The target was the delta subunit of ATP synthase from the Bacteroidota/Chlorobiota group, or possibly one domain of it. Its binding site was a largely helical surface with an adjoining loop, hydrophobic in the middle and bordered by charged side chains.

Target sequence: MQEISHPVARRYARALFEEARARGQAEAIDADVAALHEAFAASRELARVFESPVIPREKKKKIIETLFAGRLQPLTIRFLELLVEKERENLLPAIVAAYRALQDEAQGIVEAHVRTAFPLDEAGARPLVEKLERLTGKKIRLQLKQDPSLIGGVVVRVGDTVYDGSVRQQLTALRERLRRRATFVNGSNESR

Starting minibinder, 63 residues: GMTKEEEKAAQYAFARSLRKERPELIQQFKDTPPGFGRLRATLAFIINALAIIITLIEELAAK

A model of the two together, with the target as the first chain:
Amino acid sequence: MQEISHPVARRYARALFEEARARGQAEAIDADVAALHEAFAASRELARVFESPVIPREKKKKIIETLFAGRLQPLTIRFLELLVEKERENLLPAIVAAYRALQDEAQGIVEAHVRTAFPLDEAGARPLVEKLERLTGKKIRLQLKQDPSLIGGVVVRVGDTVYDGSVRQQLTALRERLRRRATFVNGSNESR
Amino acid sequence: GMTKEEEKAAQYAFARSLRKERPELIQQFKDTPPGFGRLRATLAFIINALAIIITLIEELAAK
Repeated sequence: MQEISHPVARRYARALFEEARARGQAEAIDADVAALHEAFAASRELARVFESPVIPREKKKKIIETLFAGRLQPLTIRFLELLVEKERENLLPAIVAAYRALQDEAQGIVEAHVRTAFPLDEAGARPLVEKLERLTGKKIRLQLKQDPSLIGGVVVRVGDTVYDGSVRQQLTALRERLRRRATFVNGSNESR
Repeated sequence: GMTKEEEKAAQYAFARSLRKERPELIQQFKDTPPGFGRLRATLAFIINALAIIITLIEELAAK
């Protein structure tokens, strides 16, 4: 499986999403999907168990029941077992991503991809979220990534729109202004 | 095509690989401050899950 194509993953995600809503279990199943995402992000070893060819399907289903009984909703457990039965367990990361996109669409939540030159925890990100919510009129979920190549700034992408507050872009804009006003400034700038 | 002996060897090797990774997760849990309760809970779950998985794989291979 390559990381690019996900039409099968989207169908599985939609099926779970719709069944959860039909049963009135949307909040619980959404939480389960988030928990699975976090567990696999924290441990590649757990993901390797699900993807392993040396563990028979019936044993993988037993592992799922043993690990998740009492922790995930029965619907979520049955869904994981279905993936194993259909030999689609390697699609689980793509299925989780597609499910989260469906959640966002239904809730009017827009994902914002944020790159910062400095570390930013969730508390430090709160003012940014509030500003983005005012700008977009929608609820925002942040995806944070540190990028030291940014000169003291932040770059935010929301859908197709990019908000670039990096110092690099601000310097470029200043240079454009100064170039247009060169006749009023007594001095030279070799960056021109 | 694997023989039964080859399957058992692969299963034991996989269990051994998981056993090698588990101490690193335990150290990560110990290094995670108490104020990161959600991360600590996730690591604790994984540490215990791997122990269960290792046991189940080894039982499978013993048959």

All structures and effects described here were computed, and none was confirmed by experiment.

The binder met the site with two helices. On the first, Ala10 and Gln11 lay against the target's loop residue Val54, while Phe14 reached across the target's Arg48, Val49, Ser52, Val54 and Ile55. The second ran from the target's Glu38, past its Leu67 and Ile63, to its Pro56 and Lys59. Each variant was made from the running best, initially this design, and compared with it.

Changing the binder's Gln11 to Met and Leu50 to Arg was predicted to diminish binding. Gln11 had hydrogen-bonded to the backbone of target Val54, which methionine cannot readily do, and Leu50 had rested against target Glu45. Arginine might pair with that glutamate, but the variant could not be placed reliably.

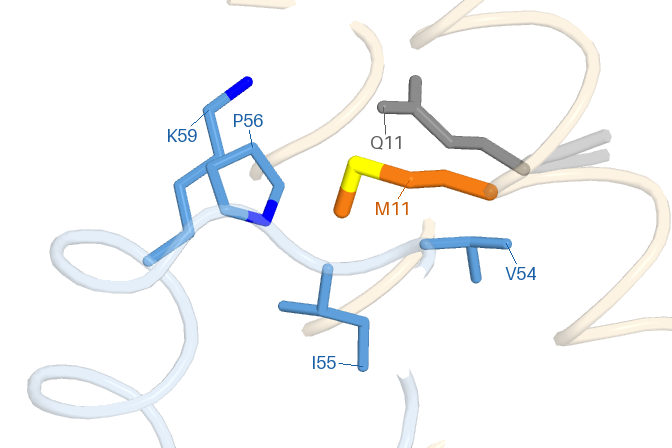
Gln11 to Met, with the old side chain in gray, the new one in orange and target Val54, Ile55, Pro56 and Lys59 in blue. The close-ups each come from a single predicted structure, whose polar contacts are dashed; the description keeps to bonds found in a majority of the models.

A variant carrying Ala10 to Leu and Ile57 to Tyr was expected to reduce affinity sharply. The original residues had touched the target's Val54 and Ile55, respectively. The larger replacements may have crowded this loop, although the new arrangement was too uncertain to show it.

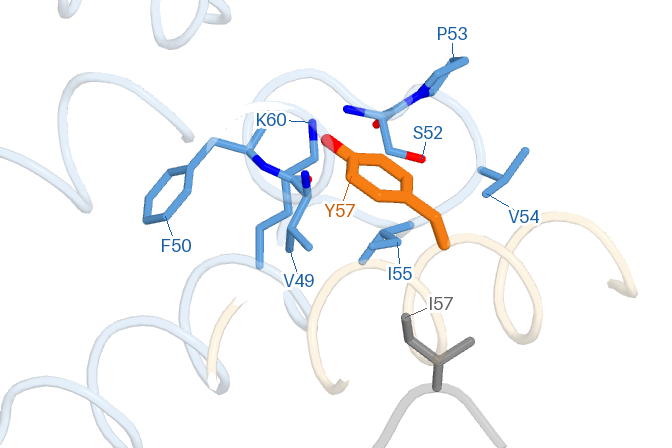
Ile57 to Tyr, overlaid on the earlier design's pose, near target Val49, Val54 and Ile55.

With Ser17 to Lys and Leu18 to Lys, predicted binding diminished steeply. Ser17 had formed a hydrogen bond with target Arg48, and Leu18 had covered target Glu45 and Val49. No dependable complex emerged, plausibly because the lysines brought positive charge near Arg48 and took hydrophobic cover from Val49.

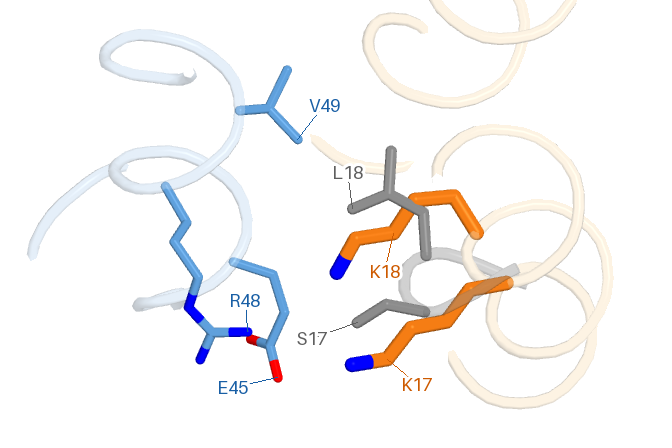
Ser17 to Lys and Leu18 to Lys beside target Glu45, Arg48 and Val49.

Gln11 to Leu, combined with Thr42 to Tyr, was predicted to diminish binding greatly. Leucine could not supply the hydrogen bond to target Val54. Thr42 had only grazed the target's Glu38, Ala39 and Ala42, but a light contact need not mean room for a ring. The variant's position was unresolved, and either edit could have been responsible.

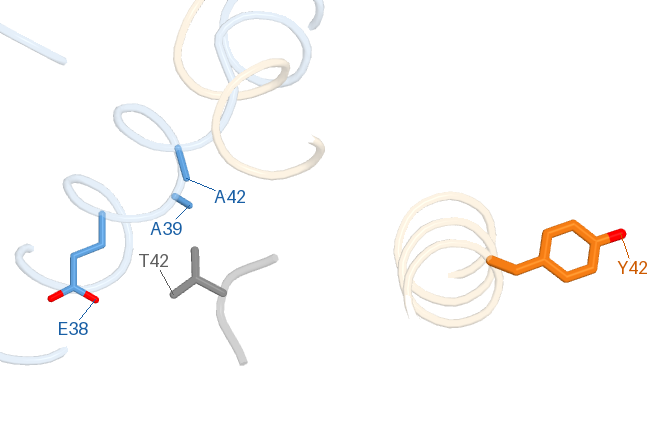
Thr42 to Tyr, superimposed on the earlier pose, with target Glu38, Ala39 and Ala42.

For Phe14 to Leu with Ser17 to Trp, a large reduction in affinity was expected. These edits removed the ring that spanned the target from Arg48 to Ile55 and the hydroxyl that bonded to Arg48. The new contacts were uncertain, but leucine probably covered less of that patch, and tryptophan may have been too bulky.

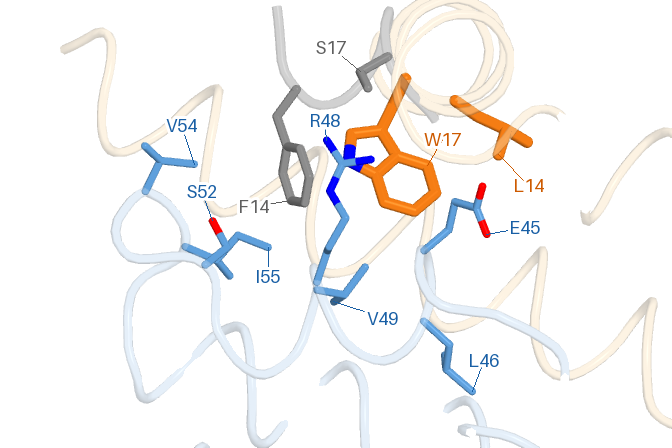
Phe14 to Leu and Ser17 to Trp, laid onto the earlier pose, facing target Arg48, Val49, Ser52 and Ile55.

The pairing of Leu18 to Phe and Glu21 to Arg was expected to reduce affinity. Glu21 had sat close to the like charge of target Glu45, so a reversal looked electrostatically favorable. Any benefit may have been outweighed by forcing a ring into Leu18's place against target Val49, though no trustworthy complex was obtained.

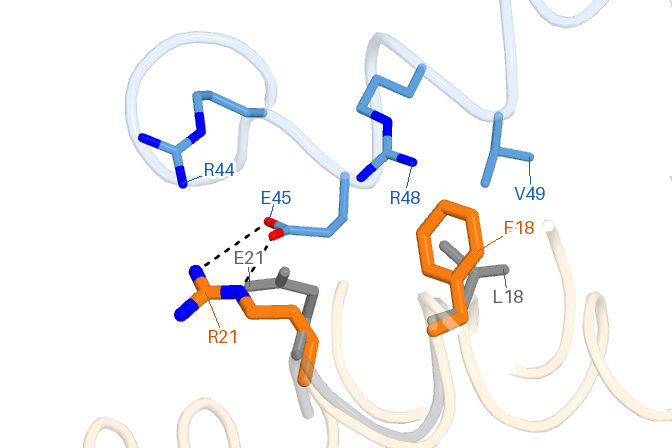
Leu18 to Phe and Glu21 to Arg near target Arg44, Glu45, Arg48 and Val49.

Editing Phe14 to Asn and Leu25 to Trp was predicted to diminish binding severely. Leu25 had scarcely reached target Ala42 and Ser43, whereas Phe14 had been broadly engaged. The variant had no well-defined placement. A small amide seemed a poor cover for target Val49 and Ile55, although the tryptophan may have contributed.

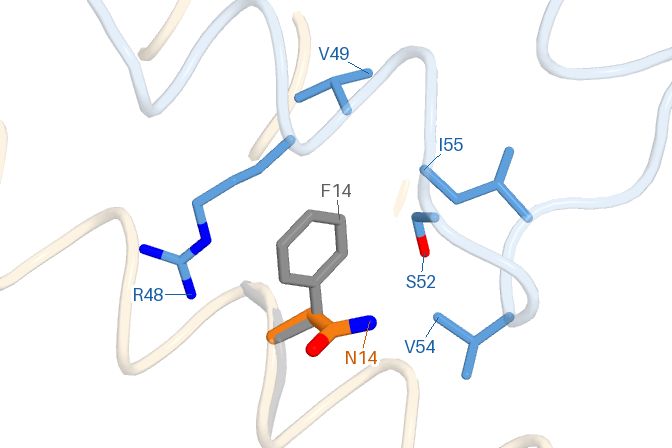
Phe14 to Asn, overlaid on the earlier pose, among target Arg48, Val49, Ser52, Val54 and Ile55.

Together, Glu21 to Arg and Leu50 to Arg were expected to reduce affinity drastically. Both original residues had leaned on target Glu45, yet offering it positive partners gave no credible complex. Leu50 to Arg had now appeared in two unfavorable variants, suggesting that packing mattered more there than an opposite charge.

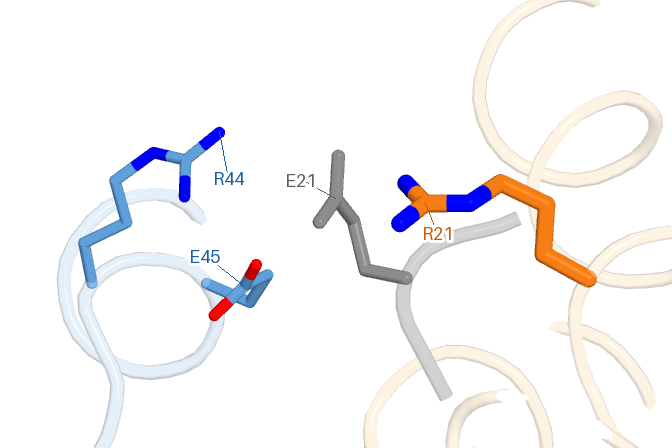
Glu21 to Arg, superimposed on the earlier pose, next to target Arg44 and Glu45.

Gln11 to Ile with Glu21 to Ala left predicted binding essentially unchanged. Ile11 still touched target Val54 but lacked the hydrogen bond, and Ala21 still touched target Glu45 without the repulsion. A loss and a gain may have cancelled, or both may have been minor.

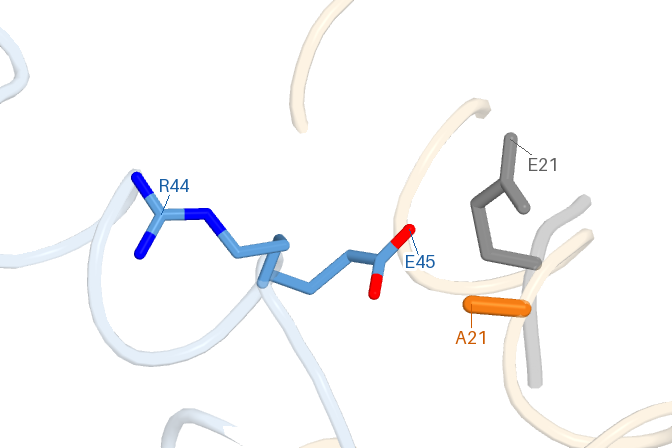
Glu21 to Ala beside target Arg44 and Glu45.

With Ala10 to Leu and Ala49 to Leu, binding was predicted to diminish sharply. The alanines had sat against target Val54 and Leu67, respectively, and their small size may have let the helices approach closely. The leucines' contacts could not be established, and the starting design remained the running best.

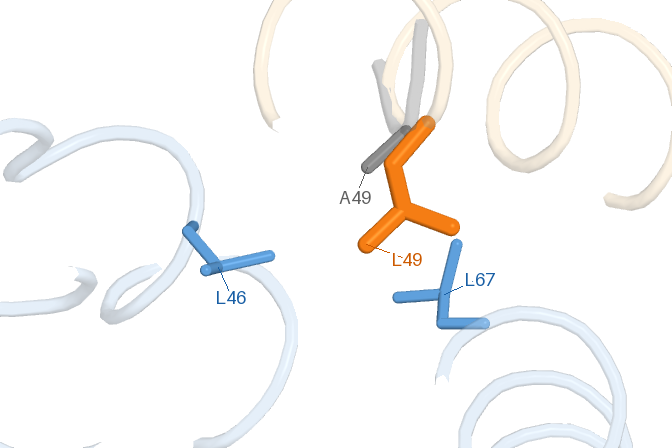
Ala49 to Leu, laid onto the earlier pose, near target Leu46 and Leu67.

The variant with Glu7 to Lys and Leu60 to Glu was predicted to boost binding greatly. Glu7 had made no lasting contact, whereas Lys7 lay against target Val54. Glu60 kept leucine's contacts with target Pro56 and Lys59 and added a salt bridge to the latter.

Elsewhere, binder Met2 reached target Val54, Ser17 hydrogen-bonded to target Glu45, and Glu21 exchanged its repulsion for a hydrogen bond to target Ser43. Phe14 lost touch with target Val54, and Leu18 with target Val49. Neither edit could be credited alone, and both were carried into the new running best.

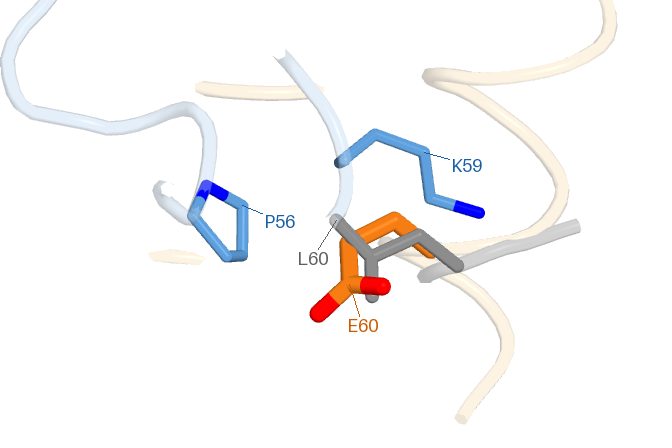
Leu60 to Glu beside target Pro56 and Lys59.

Ile53 to Val with Glu59 to Arg was expected to reduce affinity. Valine kept isoleucine's contacts with target Val49, Ile63 and Leu67 but probably filled the space less fully. Binder Glu59 had brushed target Lys59, while arginine made no consistent contact and may have cost a weak attraction.

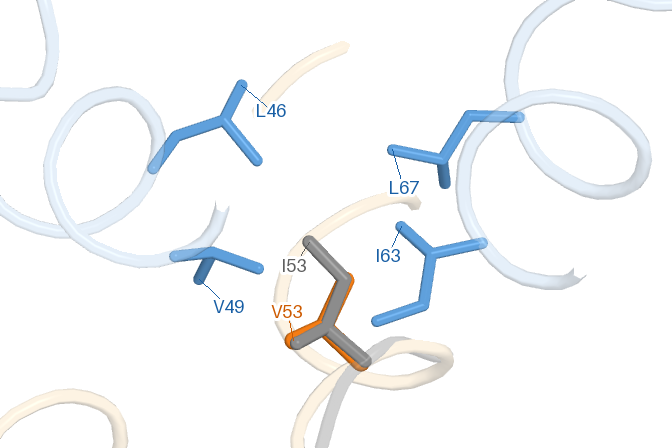
Ile53 to Val among target Leu46, Val49, Ile63 and Leu67.

Changing Lys7 to Ala and Phe14 to Val was predicted to diminish binding severely. The edits shortened side chains that had covered target Val54 and the neighboring patch around Val49. The complex became uncertain, as in the other variants lacking Phe14, consistent with an anchoring role for the ring.

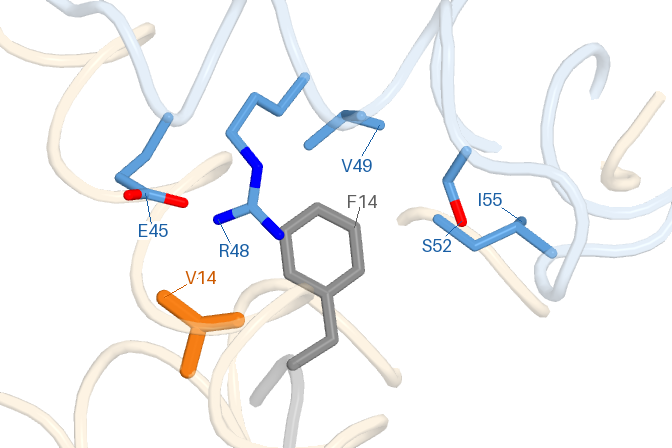
Phe14 to Val, overlaid on the earlier pose, with target Arg48, Val49, Ser52 and Ile55.

Ala49 to Ser and Glu60 to Gln, made together, were expected to reduce affinity steeply. Serine still met target Leu67 but brought a hydroxyl to a hydrophobic contact. Glutamine stayed against target Pro56 and Lys59 without the salt bridge, while binder Glu21 lost a hydrogen bond to the backbone of target Arg44 and again neared Glu45. Any of these changes could have contributed.

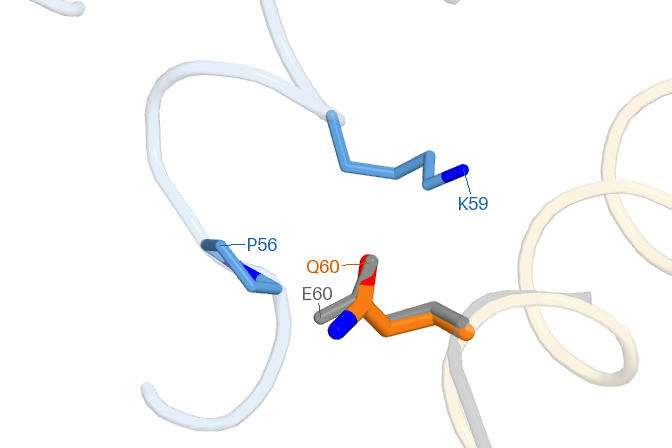
Glu60 to Gln beside target Pro56 and Lys59.

Glu21 to Lys with Glu60 to Trp was expected to enhance affinity. Lys21 gave up hydrogen bonds to target Ser43 and Arg44 but lay against the oppositely charged Glu45. Trp60 traded the salt bridge and the Pro56 contact for packing across target Lys59, Lys62 and Ile63, where its ring could plausibly cover more hydrocarbon.

Phe14 and Leu18 regained target Val54 and Val49, and Thr42 met target Ala39, while Met2 left Val54 and both Ser17 and Leu18 lost target Glu45. Both edits entered the running best, their separate contributions unknown.

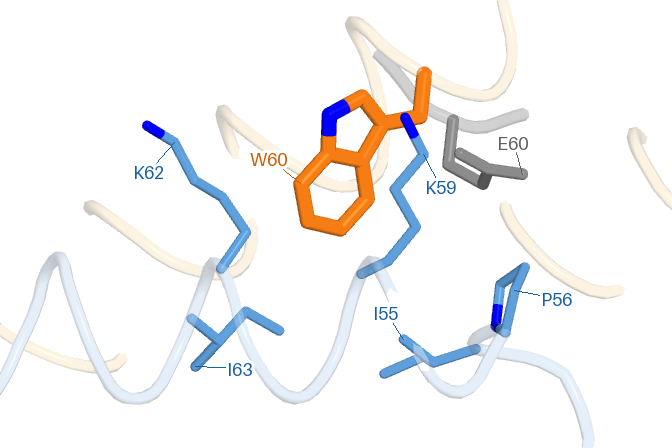
Glu60 to Trp near target Pro56, Lys59, Lys62 and Ile63.

Leu18 to Ile and Trp60 to Glu were together predicted to diminish binding. Ile18 only skimmed target Val49 and Glu45, and Glu60 restored the bridge to target Lys59 but abandoned Lys62 and Ile63. Contacts gained elsewhere on the second helix apparently did not compensate, and the running best was retained.

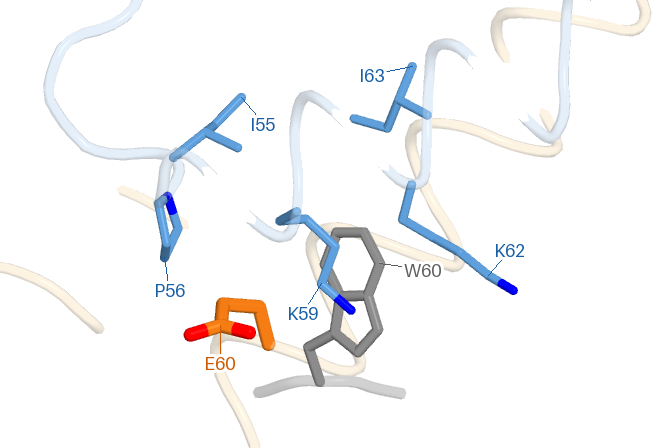
Trp60 to Glu near target Pro56, Lys59, Lys62 and Ile63.

The best design overall carried Glu7 to Lys, Glu21 to Lys and Leu60 to Trp. Its interface was modelled confidently, and it was predicted to bind far better than the start.

Final sequence: GMTKEEKKAAQYAFARSLRKKRPELIQQFKDTPPGFGRLRATLAFIINALAIIITLIEEWAAK

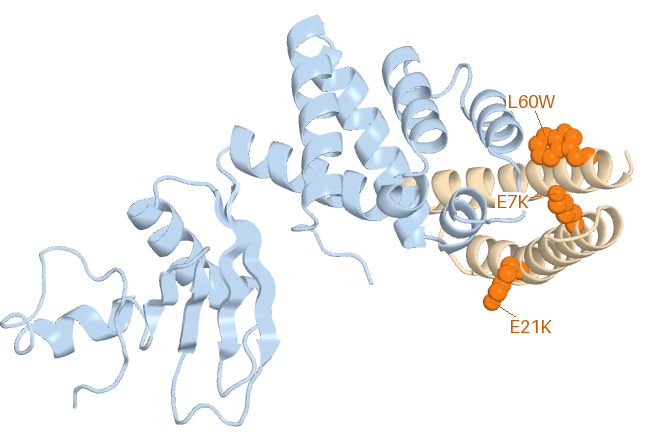
The final complex, with the target in pale blue, the binder in pale orange and side chains differing from the start as orange spheres.

The predictions favored a hydrophobic center, with binder Phe14 and Leu18 over target Val49, Ile53 against target Val49, Ile63 and Leu67, and Ile57 on target Ile55. They also favored small alanines at binder positions 10 and 49, serine at 17 beside target Arg48, and leucine at 50. At the edges, the preferred combination had lysine at binder position 7, Lys21 by target Glu45 and Trp60 across target Lys59, Lys62 and Ile63, with glutamate at 60 a plausible alternative. Because edits came in pairs, these preferences remained inferences, but the predictions argued against shrinking Phe14 or Ile53, enlarging the small contact residues, or placing positive charge at positions 18 and 50.